Interviewer: A leucine on a loop of the target, a DUF995 domain-containing protein from Legionella, meets several side chains of an 83-residue minibinder.

The target reads: MAFLKRMILILLFPIGSVNSAHYLTTSEIKTLLSGHSSVFFGNHGGVKFTGYGCWNKNGSIYGYTYILGKKRNWTGTWYIKNNQYCRTLNAYGKSQFRCLRVQQINTNTIRFIKSDGSISSTSKLQ

The starting binder reads: MIKDGKYIIIDKELFEKADGDLDEILKAIKEEGLKPSGYYNFNDDEIELDYTYEEFKELVKNNKEELIKAIENGQIIKLTKIK

That leucine is target Leu68. What kind of evidence do we have?

Designer: Every structure and binding outcome here comes from computation, and none is measured.

Interviewer: Are binder mutations Tyr51→Phe and Leu59→Phe together likely to reinforce the interaction?

Designer: No, they are predicted to undermine it. Tyr51, on strand 3, hydrogen-bonds to the backbone of target Leu68 and lies against target Lys70. Leu59, on helix 3, rests on Leu68. The variant has no reliable pose, and either the missing hydroxyl or the added bulk could be responsible.

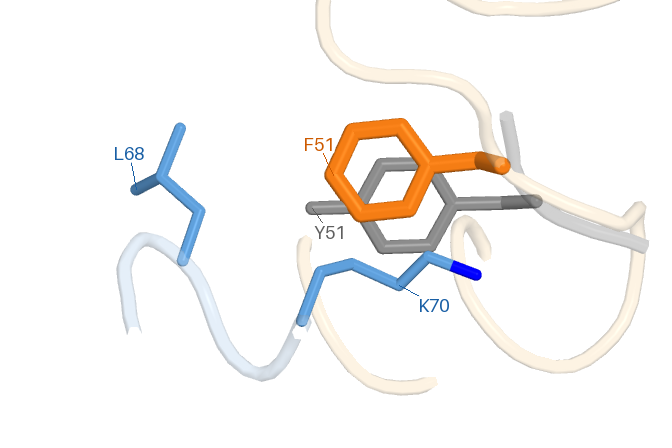
Tyr51→Phe beside target Leu68 and Lys70, with the old side chain gray, the new one orange and target residues blue. The close-ups each come from a single predicted structure, whose polar contacts are dashed; the text counts only contacts that most of the models share.

Interviewer: Would Tyr51→Asp alone make it bind any differently from the start?

Designer: Yes, more weakly in the prediction, with its placement uncertain. Aspartate is probably too short to reach the Leu68 backbone, and it has no ring to lay against Lys70.

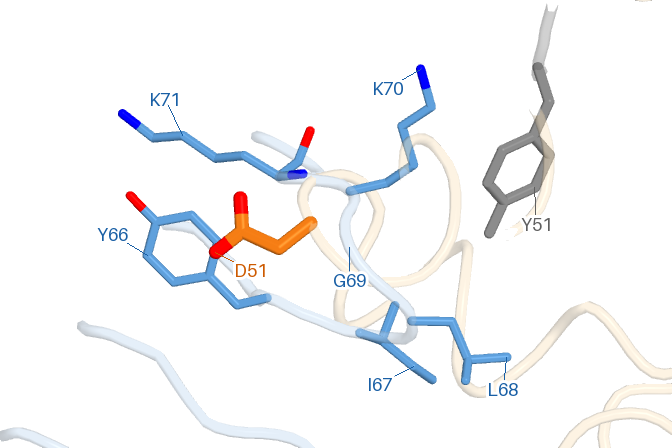
Tyr51→Asp laid onto the earlier pose, near target Ile67, Leu68 and Lys70.

Interviewer: Does a variant with Asn43→Leu and Leu59→Phe bind more tightly than the start?

Designer: No, it is expected to bind less tightly. Asn43, in a binder loop, has a backbone hydrogen bond with target Arg98, and the new contacts are unresolved. Leucine may suit that polar neighbourhood poorly, but the larger ring at 59 is also a suspect.

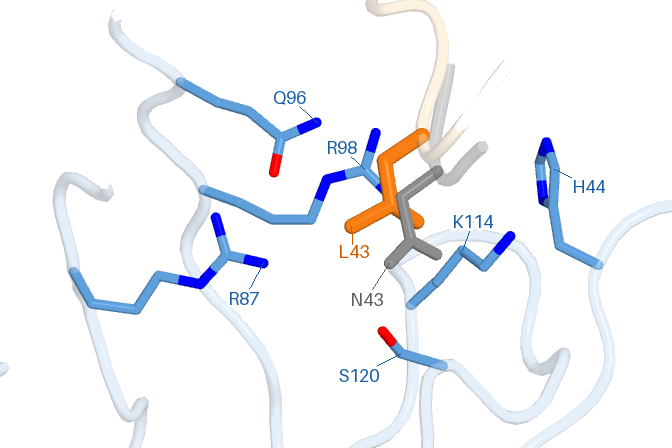
Asn43→Leu near target His44, Arg98 and Lys114.

Interviewer: Where does Phe42→Pro land relative to the start?

Designer: Below it in predicted binding. Phe42, on binder strand 2, nestles against target Phe49 and Ile67. No dependable pose emerges, but proline removes the aromatic ring and tends to distort strands.

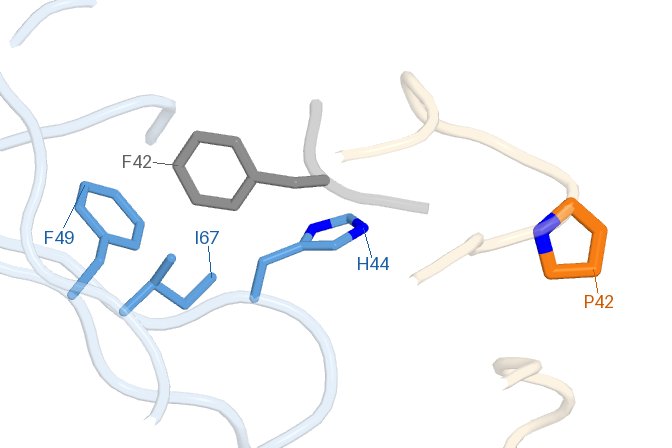
Phe42→Pro laid onto the earlier pose, with target His44, Phe49 and Ile67.

Interviewer: Is binding preserved, improved or reduced following Glu55→Asp?

Designer: Reduced, by prediction. Glu55, on binder helix 3, forms a salt bridge with target Lys70. Aspartate keeps the charge but is one carbon shorter, so it may fall short, though the pose is too uncertain to tell.

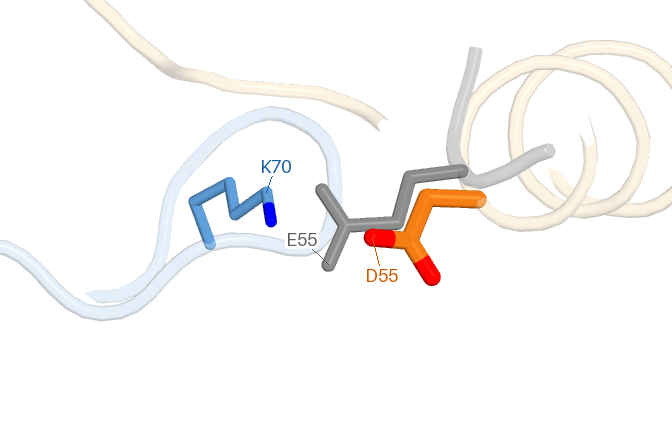
Glu55→Asp beside target Lys70.

Interviewer: Does Tyr40→Asp reduce binding?

Designer: Yes, modelled binding falls, so the start remains the best design so far. Tyr40, on binder strand 2, covers target Leu68. The variant cannot be placed reliably, but a small charged group is presumably a poor partner for leucine.

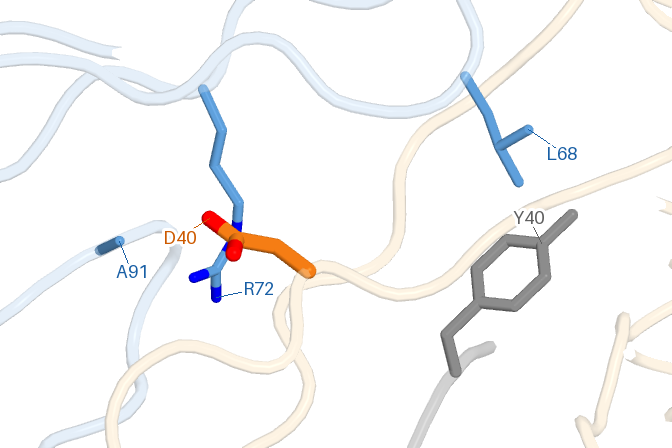
Tyr40→Asp laid onto the earlier pose, with target Leu68, Arg72 and Ala91.

Interviewer: Is Lys69→Asn likely to reinforce the interaction?

Designer: Yes, it is predicted to, and it is carried forward. Lys69, on binder helix 3, leans on target Gly46. Asparagine keeps that contact and adds a hydrogen bond to the glycine's backbone. Glycine offers only backbone, which plausibly suits a short amide.

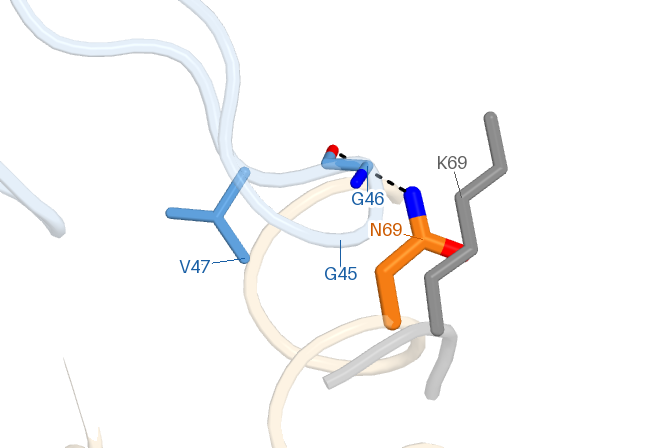
Lys69→Asn beside target Gly45, Gly46 and Val47.

Interviewer: Would adding Asn43→Asp and Gln75→Leu make it bind any differently?

Designer: Yes, more strongly as computed, and both are kept. Asp43 retains the backbone bond with target Arg98, adds salt bridges to Arg98 and Lys114, and hydrogen-bonds to target His44 and Ser120. Binder loop position 75 goes from no steady contact to grazing Leu68, while binder Asn41 loses its backbone bond to His44. An acid meeting a basic patch is an attractive explanation, but this step cannot separate the mutations.

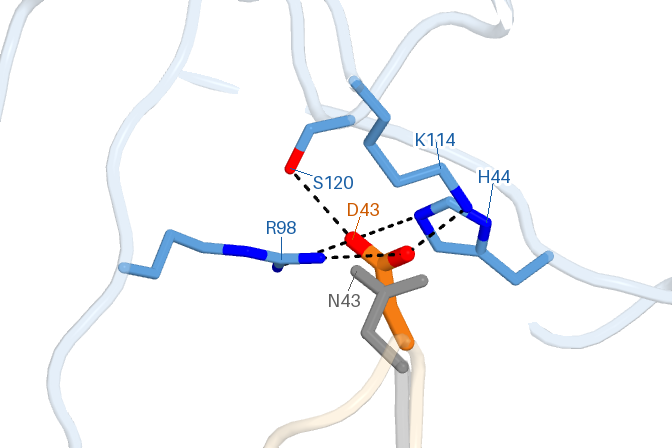
Asn43→Asp among target His44, Arg98, Lys114 and Ser120.

Interviewer: With Asp43→Glu and Glu66→Trp, does it bind more tightly than the best design so far?

Designer: No, far less tightly, the prediction says. Glu66, on binder helix 3, touches target Lys48 and hydrogen-bonds to its backbone. Tryptophan could crowd that spot, or the longer acid at 43 could misalign with Arg98 and Lys114. Without a trustworthy pose, both remain possible.

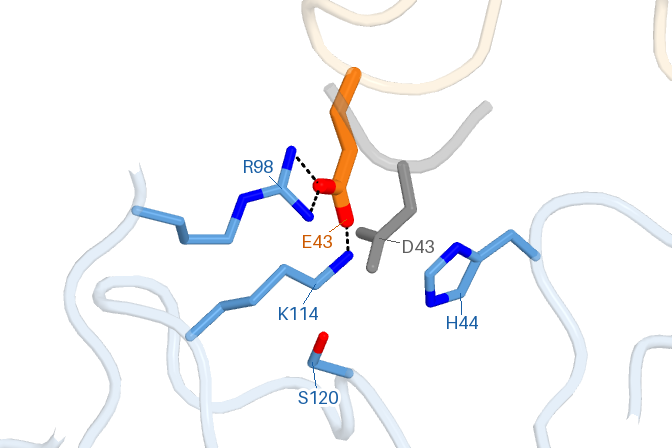
Asp43→Glu among target His44, Arg98, Lys114 and Ser120.

Interviewer: Where does Glu66→Ser land against the best design so far?

Designer: Above it in predicted binding, so it stays. Serine still bonds to the Lys48 backbone and now sits against target Val47, suggesting that a small polar group fits more snugly. Elsewhere, binder Asp45 switches its salt bridge from target Arg87 to Arg72, and Asp43 gives up its backbone bond with Arg98 and its packing against Lys114.

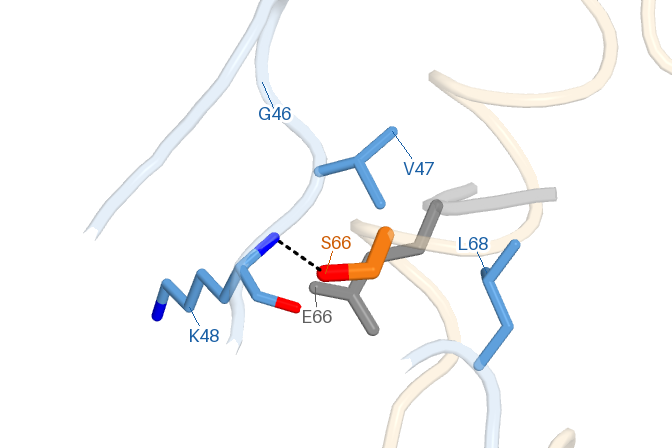
Glu66→Ser near target Gly46, Val47, Lys48 and Leu68.

Interviewer: On this newer design, is binding preserved, improved or reduced by Glu55→Asp?

Designer: Roughly preserved, as modelled, and Glu55 stays. The salt bridge to Lys70 disappears, with no steady contact replacing it. The same mutation hurts the starting design, so perhaps the mutations gained since make this bridge more dispensable.

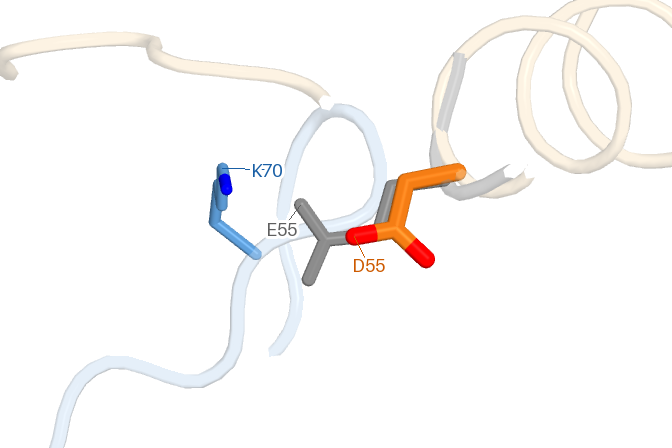
Glu55→Asp with target Lys70.

Interviewer: Does Ile47→Thr reduce binding?

Designer: Yes, it is expected to. Ile47, on binder strand 3, touches target Ile67 and Arg72, whereas threonine reaches only Arg72. Losing that hydrophobic contact probably costs something, even though Asp43 regains its backbone bond with Arg98.

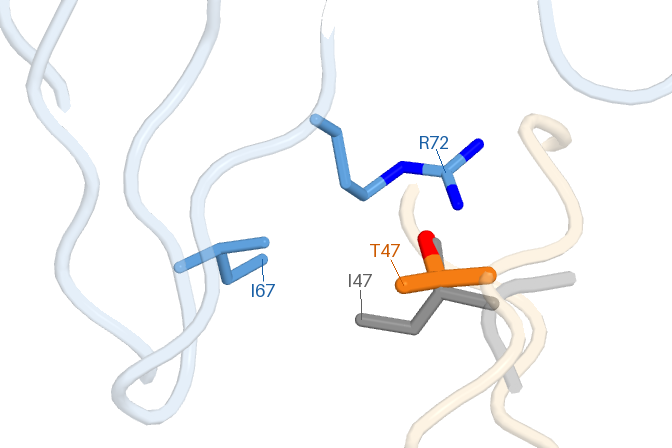
Ile47→Thr beside target Ile67 and Arg72.

Interviewer: Is the interaction likely to be reinforced by Leu59→Lys?

Designer: No, it is predicted to be severely undermined. Leu59 gives target Leu68 a nonpolar partner. The variant has no credible pose, but I infer that burying a charge against that leucine is costly.

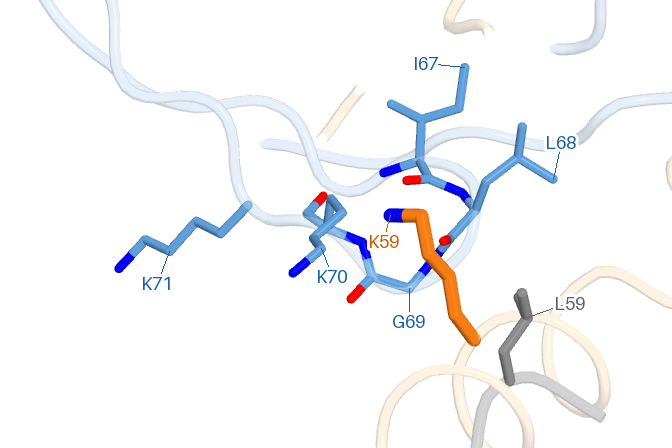
Leu59→Lys laid onto the earlier pose, near target Ile67, Leu68 and Lys70.

Interviewer: Would Phe42→Ser with Glu46→Arg leave it binding any differently?

Designer: Yes, far more weakly in the prediction. Phe42 by now contacts target His44, Val47, Phe49 and Ile67, while serine merely brushes His44. Glu46, on binder strand 3, lightly touches target Arg72 and Lys94, and arginine puts a positive charge close to that lysine. Lost packing and repulsion may both contribute.

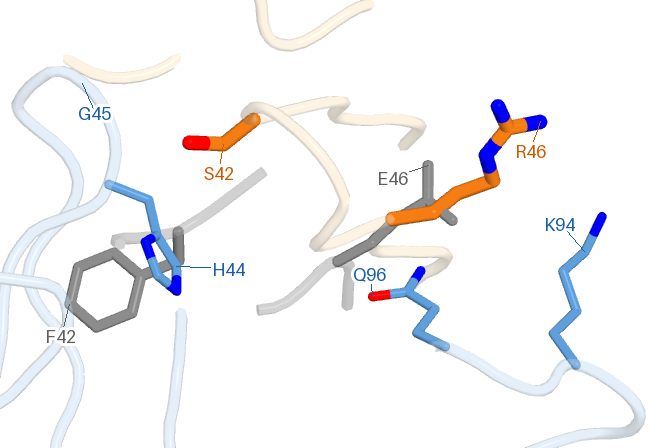
Phe42→Ser and Glu46→Arg, with the old binder laid onto the new pose, near target His44, Gly45, Lys94 and Gln96.

Interviewer: Does the Ala18→Ile variant bind more tightly than the best design so far?

Designer: Yes, it is computed to bind more tightly, and it is kept. Neither residue, on binder helix 1, makes steady contact with the target, so local contacts do not explain this. Elsewhere, binder Asp43 and Glu48 gain backbone bonds with target Arg98 and Arg72 respectively, binder Leu49 settles against Lys70, and Asp45 loses its bridge to Arg72.

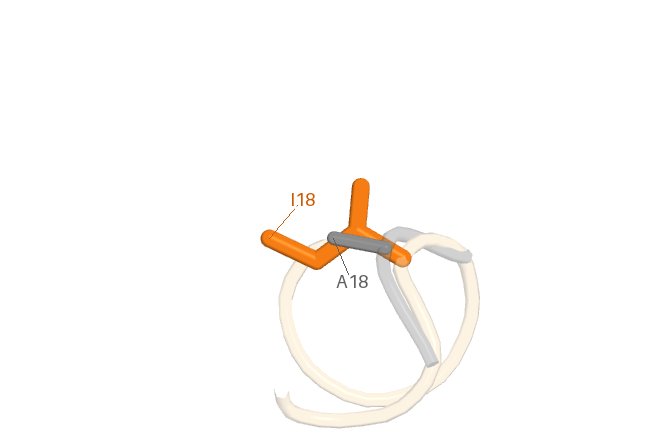
Ala18→Ile, with the old binder laid onto the new pose and no target residue close enough to draw.

Interviewer: Where does Asp43→Tyr land relative to that design?

Designer: Below it in expected binding. Tyrosine lies against target His44 and Ser120 and keeps a backbone bond with target Gln96, but loses the backbone bond with Arg98 and the salt bridges to Arg98 and Lys114. Asp45 recovers its bridge to Arg72. As a lone mutation, this supports the idea that the basic patch favors aspartate.

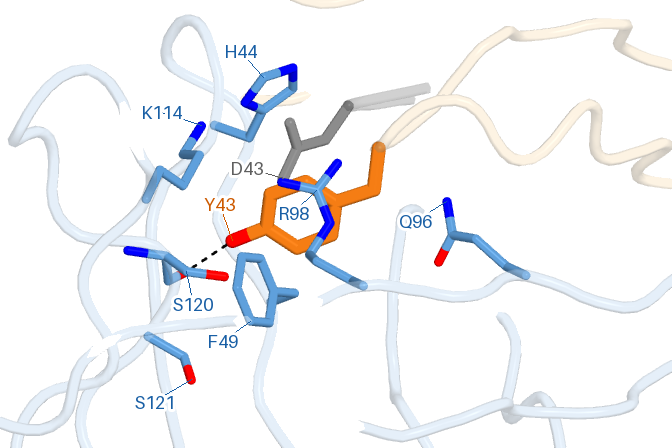
Asp43→Tyr near target His44, Gln96, Arg98, Lys114 and Ser120.

Interviewer: Does Ile47→Phe reduce binding?

Designer: Yes, predicted binding drops. Phenylalanine still meets Ile67 and Arg72, but Glu48 loses its backbone bond to Arg72, while Asp45 gains a salt bridge there. The larger ring may nudge the binder and target strands apart.

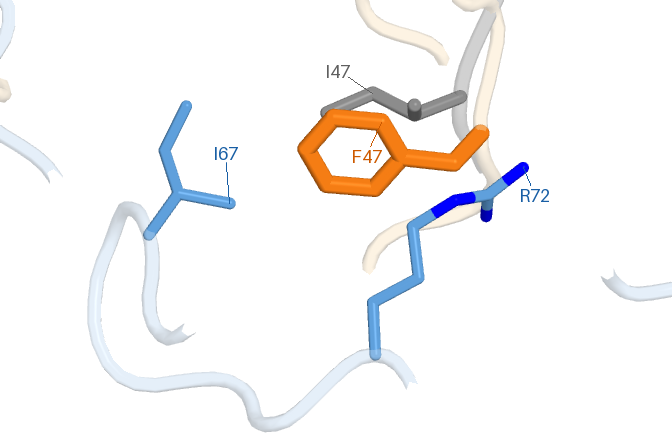
Ile47→Phe beside target Ile67 and Arg72.

Interviewer: Which design comes out best overall?

Designer: The one carrying Ala18→Ile, Asn43→Asp, Glu66→Ser, Lys69→Asn and Gln75→Leu. Its predicted binding is far better than the start's, and its interface is modelled with confidence.

Its sequence is: MIKDGKYIIIDKELFEKIDGDLDEILKAIKEEGLKPSGYYNFDDDEIELDYTYEEFKELVKNNKESLINAIENGLIIKLTKIK

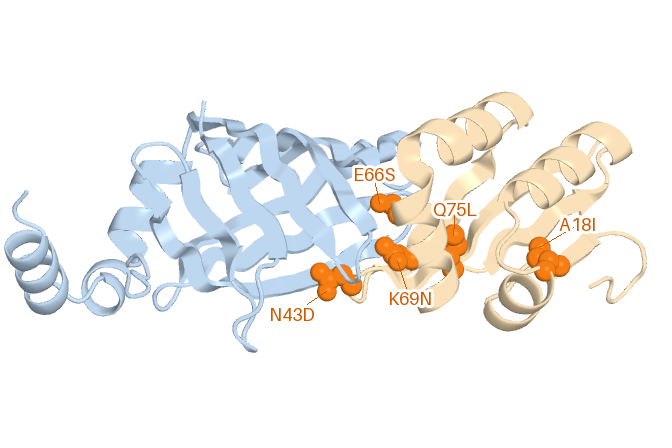
The whole final complex, with the target pale blue, the binder pale orange and side chains that differ from the start as orange spheres.

Interviewer: So what does this target want from a binder?

Designer: The predictions favor nonpolar cover for target Leu68, supplied by binder Tyr40, Leu49, Leu59 and Ala70, with Tyr51 bonding to its backbone. Nearby they favor an aromatic ring at binder position 42 and a medium-sized hydrophobic residue at 47, where isoleucine beats both threonine and phenylalanine.

Around that core, they favor aspartate at 43, facing target Arg98 and Lys114, and short polar side chains at 66 and 69 that reach the backbone of target Lys48 and Gly46. Binder strand 3 adds backbone bonds to target Lys70 and Arg72. Binder Glu46 and Glu55 pair with target lysines, though the Glu55 bridge appears dispensable in one improved design. Isoleucine at 18 is favored for reasons that remain unclear.

They argue against aspartate at 40 or 51, lysine at 59, proline at 42 and tyrosine at 43. Tryptophan at 66, arginine at 46 and phenylalanine at 59 also look risky, but each appears only alongside another mutation, so those warnings are less certain.